The starting design was a 75-residue, three-helix minibinder against a Chloroflexota protein containing the NifU N-terminal domain of the NIF system for FeS cluster assembly. All structures and binding outcomes here were computed, and none came from measurement.

Target: MSEKNNLDFVYKEEILKRSINPGFSSELSKVDKFISGLNPFCGDEVKFHFNLSQNNITNIYLELEGCAIHKASSSLLAEVILNENINTIQKVCDEFISFFNTKNNSNQKFQNQKLQITNPIHSVKSNQIRIKCVLLSWNAIYNNLF

Starting design: SPAEERRRLIEEFLRMVARNHERNMRELAERRERLRELEAQGQGDSPEGRELRFEIDGFTFGHYPDDLQLAREMQ

A model of the two together, with the target as the first chain:
């Protein structure tokens, strides 16, 4: 089995695990910021509940409905933005969204190293229908956090 | 064992996929019923009627085949 085939299986397994158990399931006693996203065409939905301190996200409660790719992408986003400043989050989301909007499918080098954890879902880039599932939550944060 | 862990993961994933599909079918049925009511009142082309048609198309599309394909690729 080639090295690429082994990596592909590992990435798909990660997608399944994250879709089943996205994490961030502990409700917050108070909510400083609420952001939601809905794709009414397919029913994918995300709700982010945040605590903020000095413009850093300190806690996340995440609620999800929809497909496996949407759930996995949203879980990865929450992990990337946890404990980050809103300005850094804006740049990170812009970088990720831009990655999916370009034709270049080879060797993406992200400026922010936390984005490396998103590698399992990069294969979705070849499927224009599934790109919407990946980007719903990232666009919701990018457009609404500030 | 790794094989048993993988089988359990796929089974749990397929249960999630089935729940998502059932939810989509309920959402679709509710919207079709509401649209039928509006059409019976001559309101099918109202703003609500047009929004329902858009939503019906969306829920009809669904993610079920794509999620099933992902499970197949893991087997």
């Amino acid at each position: 089995m080639s090295e690429k085939n082994n990596l592909d299986f590992v990435y798909k397994e990660e997608i399944l695990k994250r879709s089943i158990n996205p994490g961030f399931s502990s409700e917050l006693s108070k909510v400083d910021k609420f952001i939601s996203g809905l794709n009414p065409f397919c029913g994918d939905e995300v709700k982010f509940h945040f605590n903020l301190s000095q413009n850093n996200i300190t806690n996340i409660y995440l609620e999800l409905e929809g497909c496996a790719i949407h759930k996995a992408s949203s879980s990865l986003l929450a992990e990337v933005i946890l404990n980050e400043n809103i300005n850094t989050i804006q740049k990170v989301c812009d970088e990720f969204i831009s990655f999916f909007n370009t034709k270049n499918n080879s060797n993406q080098k992200f400026q922010n190293q936390k984005l490396q954890i998103t590698n399992p879902i990069h294969s979705v880039k070849s499927n224009q229908i599934r790109i919407k599932c990946v980007l719903l939550s990232w666009n919701a944060i990018y457009n609404n956090l500030f | 064992s790794p094989a048993e862990e993988r089988r359990r993961l796929i089974e749990e994933f397929l249960r999630m996929v089935a729940r998502n599909h059932e939810r989509n079918m309920r959402e679709l049925a509710e919207r079709r019923e509401r649209l039928r009511e509006l059409e019976a009142q001559g309101q099918g082309d109202s703003p609500e009627g047009r929004e329902l048609r858009f939503e019906i198309d969306g829920f009809t599309f669904g993610h079920y085949p794509d999620d099933l394909q992902l499970a197949r690729e893991m087997q």

Binder L9, F13 and M16 on helix 1, with L70 and M74 on helix 3, covered a hydrophobic patch around target L16, I20 and A68. Binder N20 and D67 hydrogen-bonded to the target backbone at G66 and A68, while binder R23, D66 and E73 formed salt bridges to target E65, R130 and K12, respectively. Helix 2 and the following loop met the target's P40–G43 stretch.

The first mutant, L9P with M16H, was predicted to strongly disfavor complex formation. Binder L9 had rested against target E13, L16 and K17, and binder M16 against target S19, I20 and A68, but the mutant could not be placed reliably. Proline may have disrupted helix 1, and histidine is polar for this patch, though neither swap was tested alone.

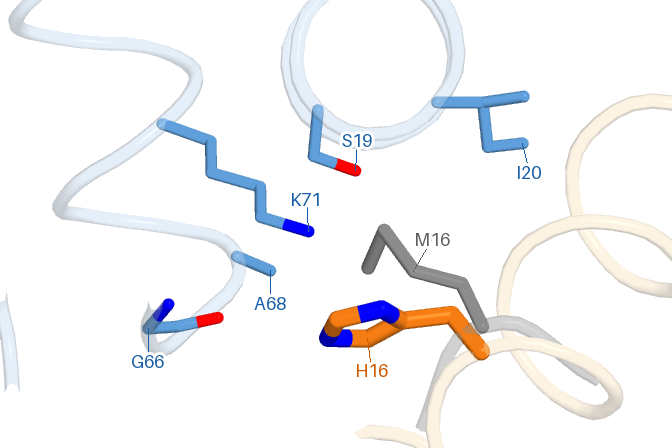
M16H laid onto the earlier pose, with the old side chain gray, the new one orange, and target S19, I20, G66, A68 and K71 blue. Here and below, any dashes link polar atoms that lie close in one sampled model; the description keeps to bonds found in a majority of the models.

Computed binding for E12A was essentially unaltered. The binder's glutamate had leaned on target I20, which alanine only grazed, so that contact probably contributed little. The starting sequence remained the working design.

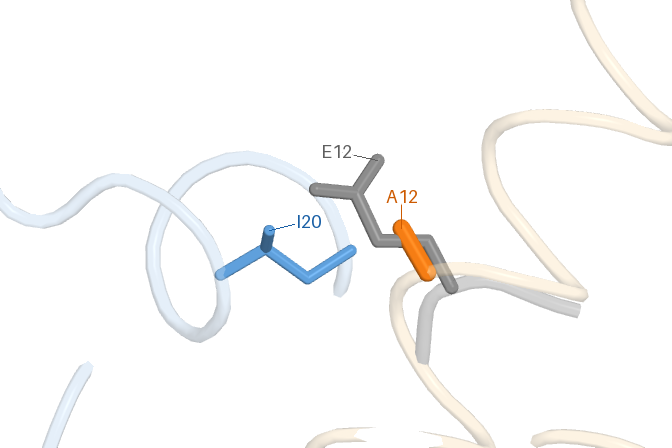
E12A beside target I20.

Predicted affinity for the D67M mutant went down sharply. Binder D67 had sat against target C67 and hydrogen-bonded to the backbone of target A68, and no dependable pose emerged with methionine. The longer, nonpolar side chain probably could not replace that bond.

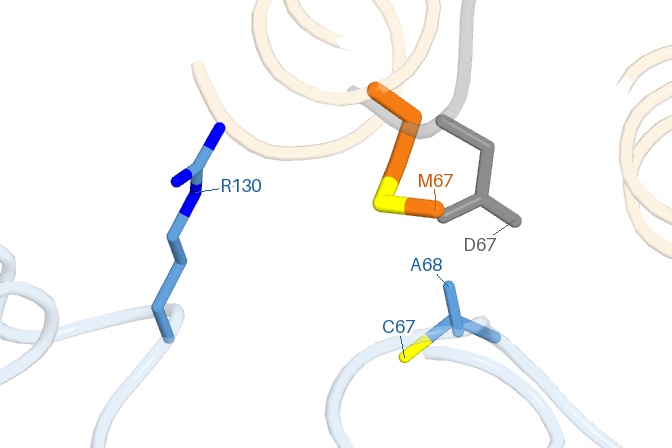
D67M with target C67, A68 and R130.

Following F54A, modelled binding was greatly enhanced. The ring on helix 2 had pressed against target P40 and F41, whereas alanine just brushed F41. Binder L9 traded target E13 for I20, binder N20 settled against target G66, and binder R23 gained a salt bridge to target E45. Removing bulk may have let the rest of the interface seat better. F54A entered the working design.

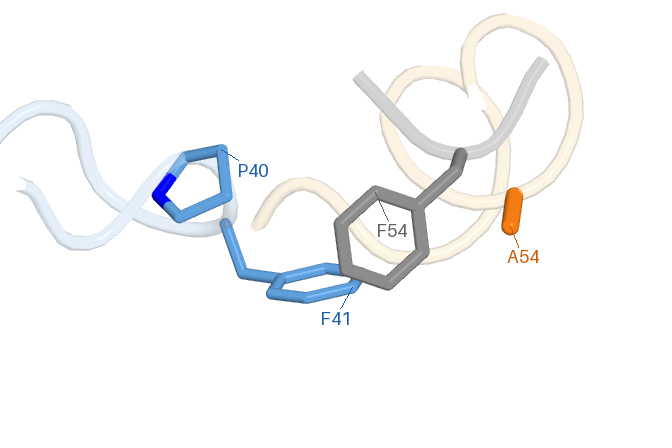
F54A next to target P40 and F41.

The predicted outcome of E55I with F59Y was a complex of about the same stability. Binder I55 touched target P40 and F41 as the glutamate had, and Y59 in the binder's loop kept target F41 and C42 but gave up P40. Similar coverage of the target loop may explain the tolerance. Neither swap was kept.

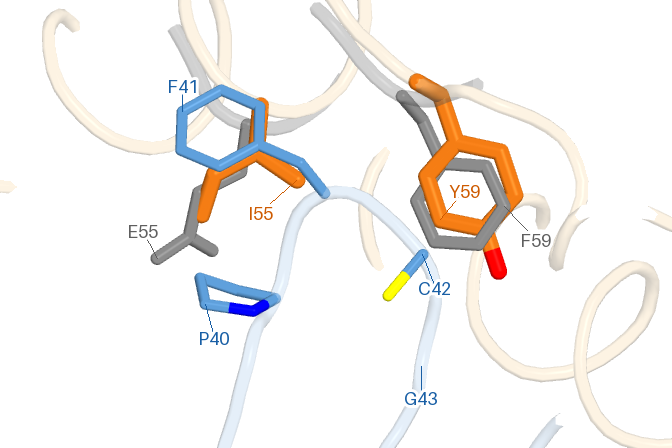
E55I and F59Y along target P40, F41, C42 and G43.

Introduced into the working design, M16F was a setback for predicted binding. Methionine had reached target S19, I20 and K71, while the ring lay against target C67, A68 and K71. Despite some gains elsewhere, the salt bridge from binder R23 to target E45 and the hydrogen bond from binder N24 to target C42 disappeared. The rigid ring may have fitted this version of the interface less well.

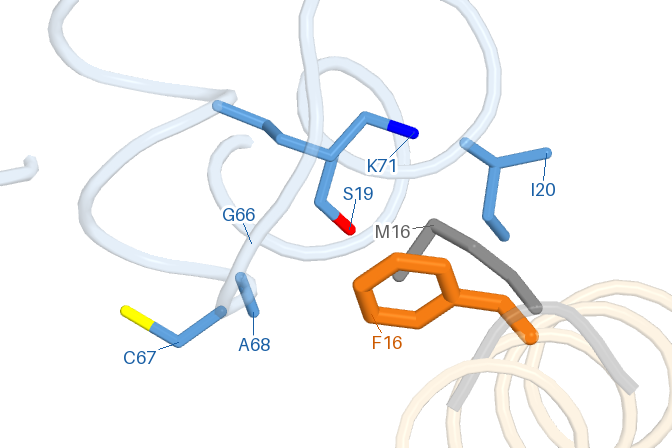
M16F among target S19, I20, C67, A68 and K71.

D66Q with M74R was expected to disfavor complex formation heavily. Binder Q66 lost the salt bridge to target R130, and binder R74 made no lasting contact where methionine had touched target F9, K12, E13 and L16. The binder shifted, and its N20 and D67 lost their hydrogen bonds to the target backbone. Making helix 3 more positive near target K12 and R130 is a plausible cause, but the two swaps could not be separated.

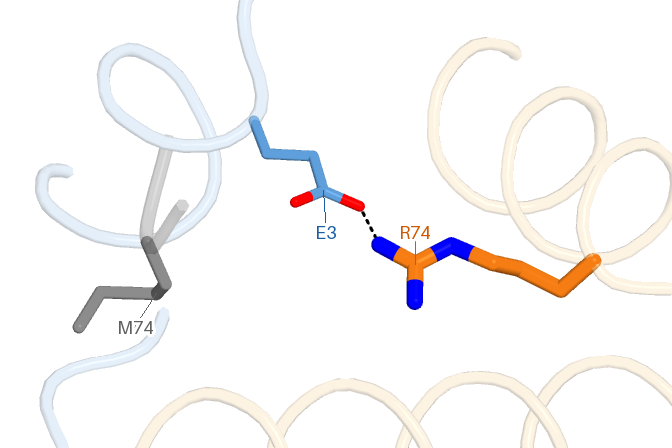
M74R with target E3, the old binder laid onto the new pose.

For M74V, computed binding was about the same, and methionine stayed. Valine kept target K12, E13 and L16 but missed F9, while binder R6 gained a salt bridge to target E13. A smaller hydrophobic residue apparently sufficed at this end of helix 3.

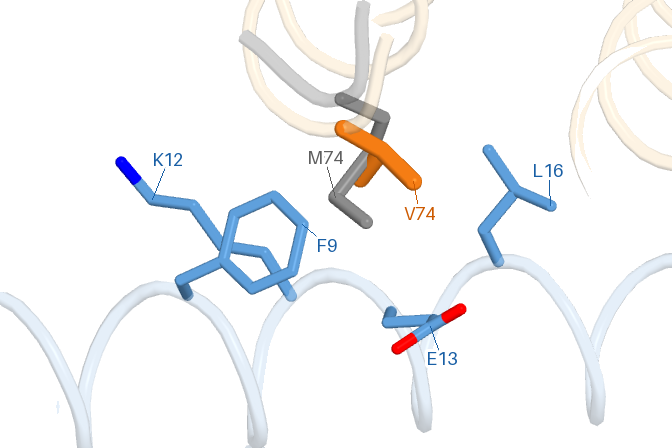
M74V facing target F9, K12, E13 and L16.

Predicted affinity for the mutant combining M16F and M74A went down. Binder F16 again lost target S19 and I20, and binder A74 retained only target K12 and L16. Since M16F alone had caused a similar setback, the alanine could not be blamed.

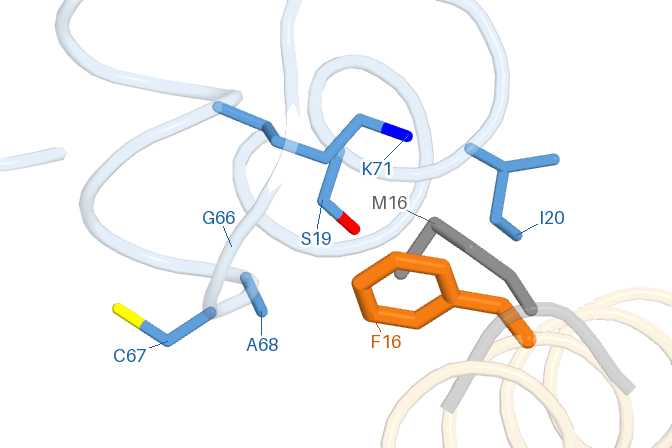
M16F in the double mutant, with target S19, I20, A68 and K71.

Following R23S and E73Q together, modelled binding was greatly reduced. Binder R23 had formed salt bridges to target E45 and E65 and a hydrogen bond to the backbone of target G43, and serine kept none of them. Binder Q73 still met target K12, with a hydrogen bond replacing the salt bridge. Lost charge pairing probably mattered, though each site's share was unknown.

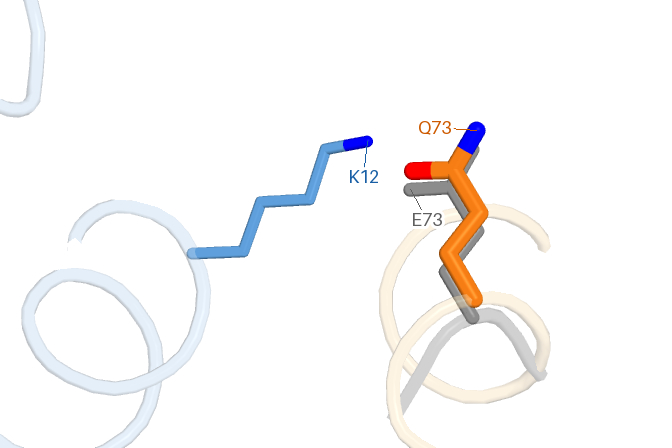
E73Q beside target K12.

The computed outcome of F13H was a less stable complex. Binder F13 had spanned target L16, I20 and A68, but histidine held only L16, and binder M16 slipped off target S19. The smaller, more polar ring seemed a poorer match for this hydrophobic surface.

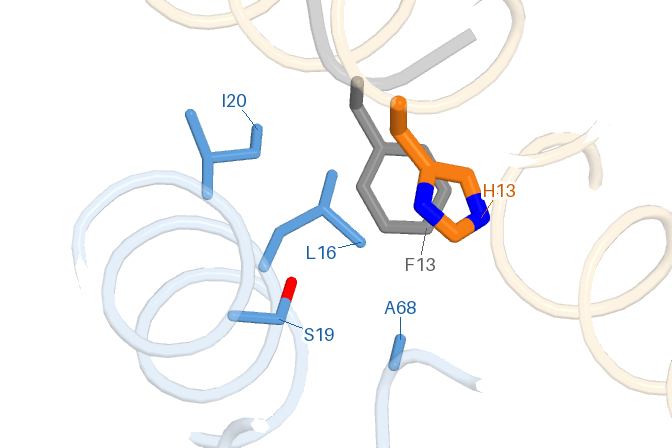
F13H with target L16, S19, I20 and A68.

Introduced together, T60S and H63N were an improvement for predicted binding. Binder S60 kept the backbone-to-backbone hydrogen bond with target F41. Binder N63 kept the contact with target C67 and the hydrogen bond to target R130, but no longer reached target C42 or C133, and binder M16 lost target I20. These contacts did not explain the gain or show which swap produced it. Both joined F54A in the working design.

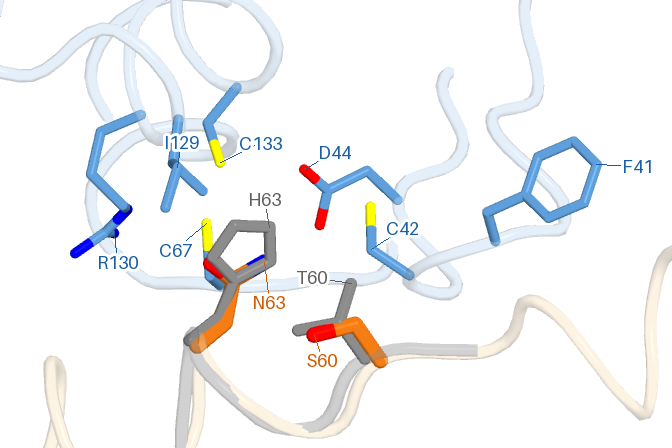
T60S and H63N near target F41, C42, C67, R130 and C133.

G58N with D67T was predicted to strongly disfavor complex formation. Binder G58 had only skimmed target F41, whereas binder D67 had held both the backbone of target A68 and a salt bridge to target R130. The mutant had no trustworthy pose. Losing the aspartate would fit the D67M result, although replacing the glycine late in helix 2 may also have hurt.

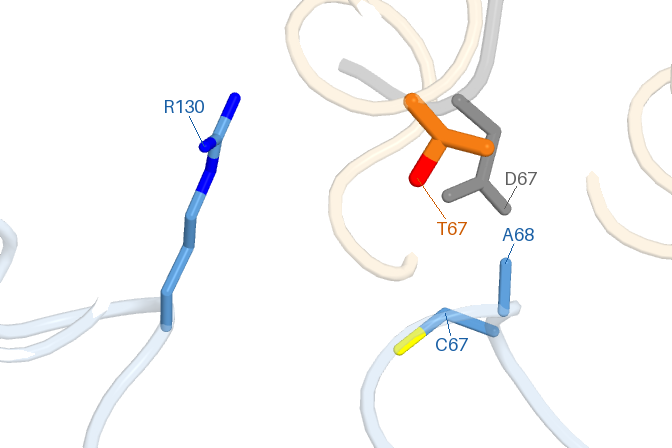
D67T with target C67, A68 and R130.

Computed binding for F59V was weaker. Binder F59 had covered target P40, F41 and C42, while valine scarcely reached F41, and binder D67 also lost its packing against target A68. Together with the earlier tolerance of tyrosine alongside E55I, this suggested that the position needs a large ring to reach across the target loop.

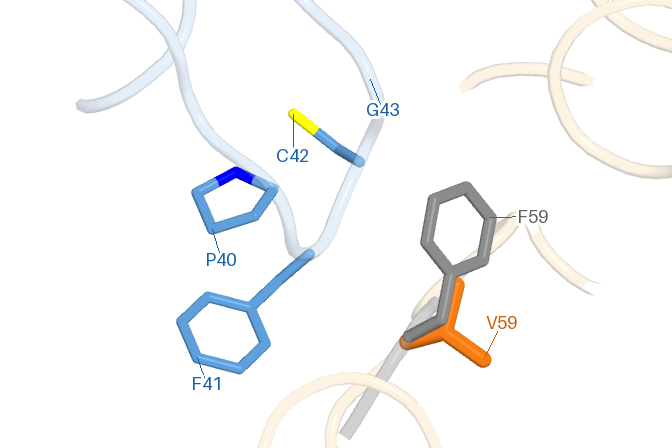
F59V along target P40, F41, C42 and G43.

Predicted affinity for M74V, now in the updated working design, stayed about the same. Valine again kept target K12, E13 and L16 without F9, and binder D67 ceased to pack against target A68. The contact with target F9 again looked dispensable, and the swap was not kept.

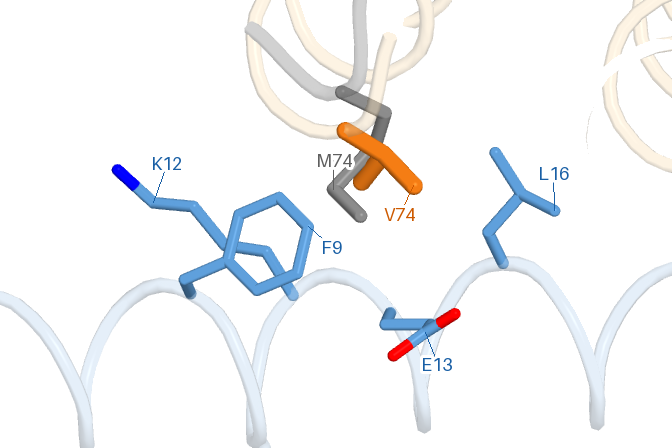
M74V beside target F9, K12, E13 and L16.

Following M16F in this background, modelled binding was essentially unaltered, and methionine was retained. This time the ring kept all of methionine's partners, target S19, A68 and K71, and added target C67. In the earlier mutants it had cost contacts with target S19 and I20. Here S19 survived and I20 was already out of reach, which may explain the difference.

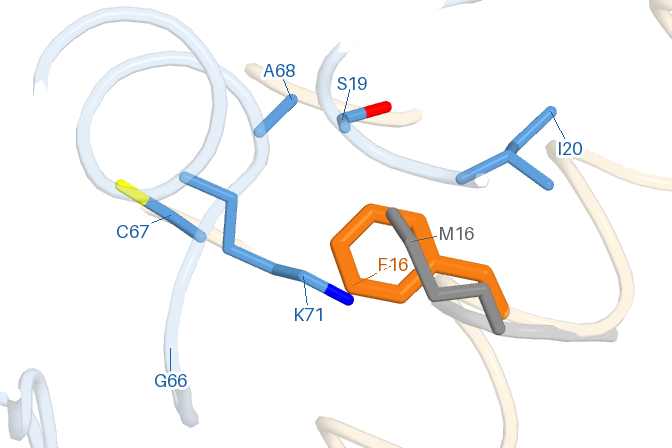
M16F with target S19, I20, C67, A68 and K71.

The predicted outcome of F13P with M74R was a severely destabilized complex. Both original binder residues had touched the patch around target L16, and the mutant could not be positioned with confidence. Proline probably distorted helix 1 while removing its ring, but M74R had appeared in another large setback and may have contributed.

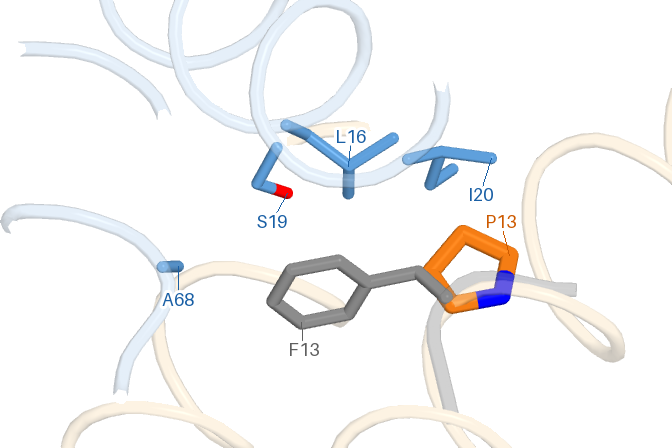
F13P laid onto the earlier pose, with target L16, S19, I20 and A68.

Introduced into helix 2, E51R was a neutral change for predicted binding and was not kept. Neither side chain made a persistent target contact, which probably explains why the charge reversal was tolerated. Binder L9 lost target L16 and I20 at no evident cost.

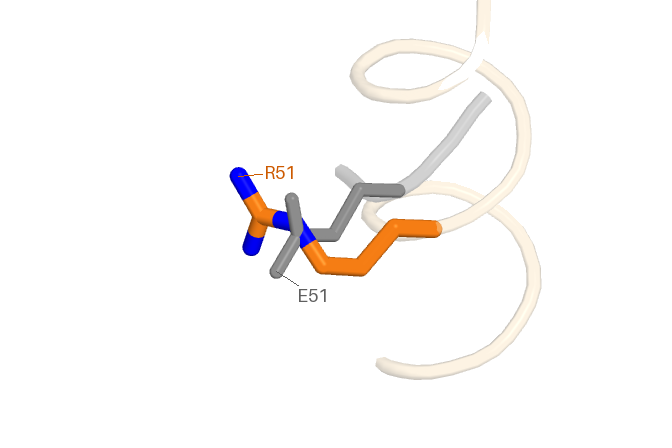
E51R, with no target residue close enough to be drawn.

The best design overall carried F54A, T60S and H63N. It was predicted to bind far better than the start, with a confidently modelled interface.

Final design: SPAEERRRLIEEFLRMVARNHERNMRELAERRERLRELEAQGQGDSPEGRELRAEIDGFSFGNYPDDLQLAREMQ

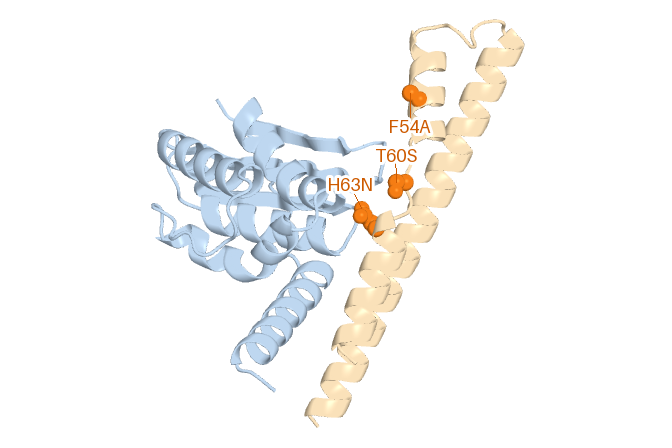
The final complex, with the target pale blue, the binder pale orange, and the side chains changed by F54A, T60S and H63N as orange spheres.

The predictions favored a hydrophobic face over target L16, I20 and A68, centred on binder F13, where phenylalanine did better than histidine. Methionine was the safer residue at binder position 16, since phenylalanine was tolerated in only one background, and position 74 accepted methionine or valine. Among polar contacts, the best supported was binder D67, which engaged the backbone of target A68 and the charge of target R130. The salt bridges of binder R23, D66 and E73 also looked worth keeping, though that evidence came from paired swaps.

At the target's P40–C42 loop, the predictions favored a small residue at binder position 54, an aromatic one at 59, and serine at 60 together with asparagine at 63. They argued against a bulky ring at 54, valine at 59 and loss of the aspartate at 67. Proline in helix 1 and arginine at 74, though never tested alone, appeared only in mutants with large predicted losses and are best avoided.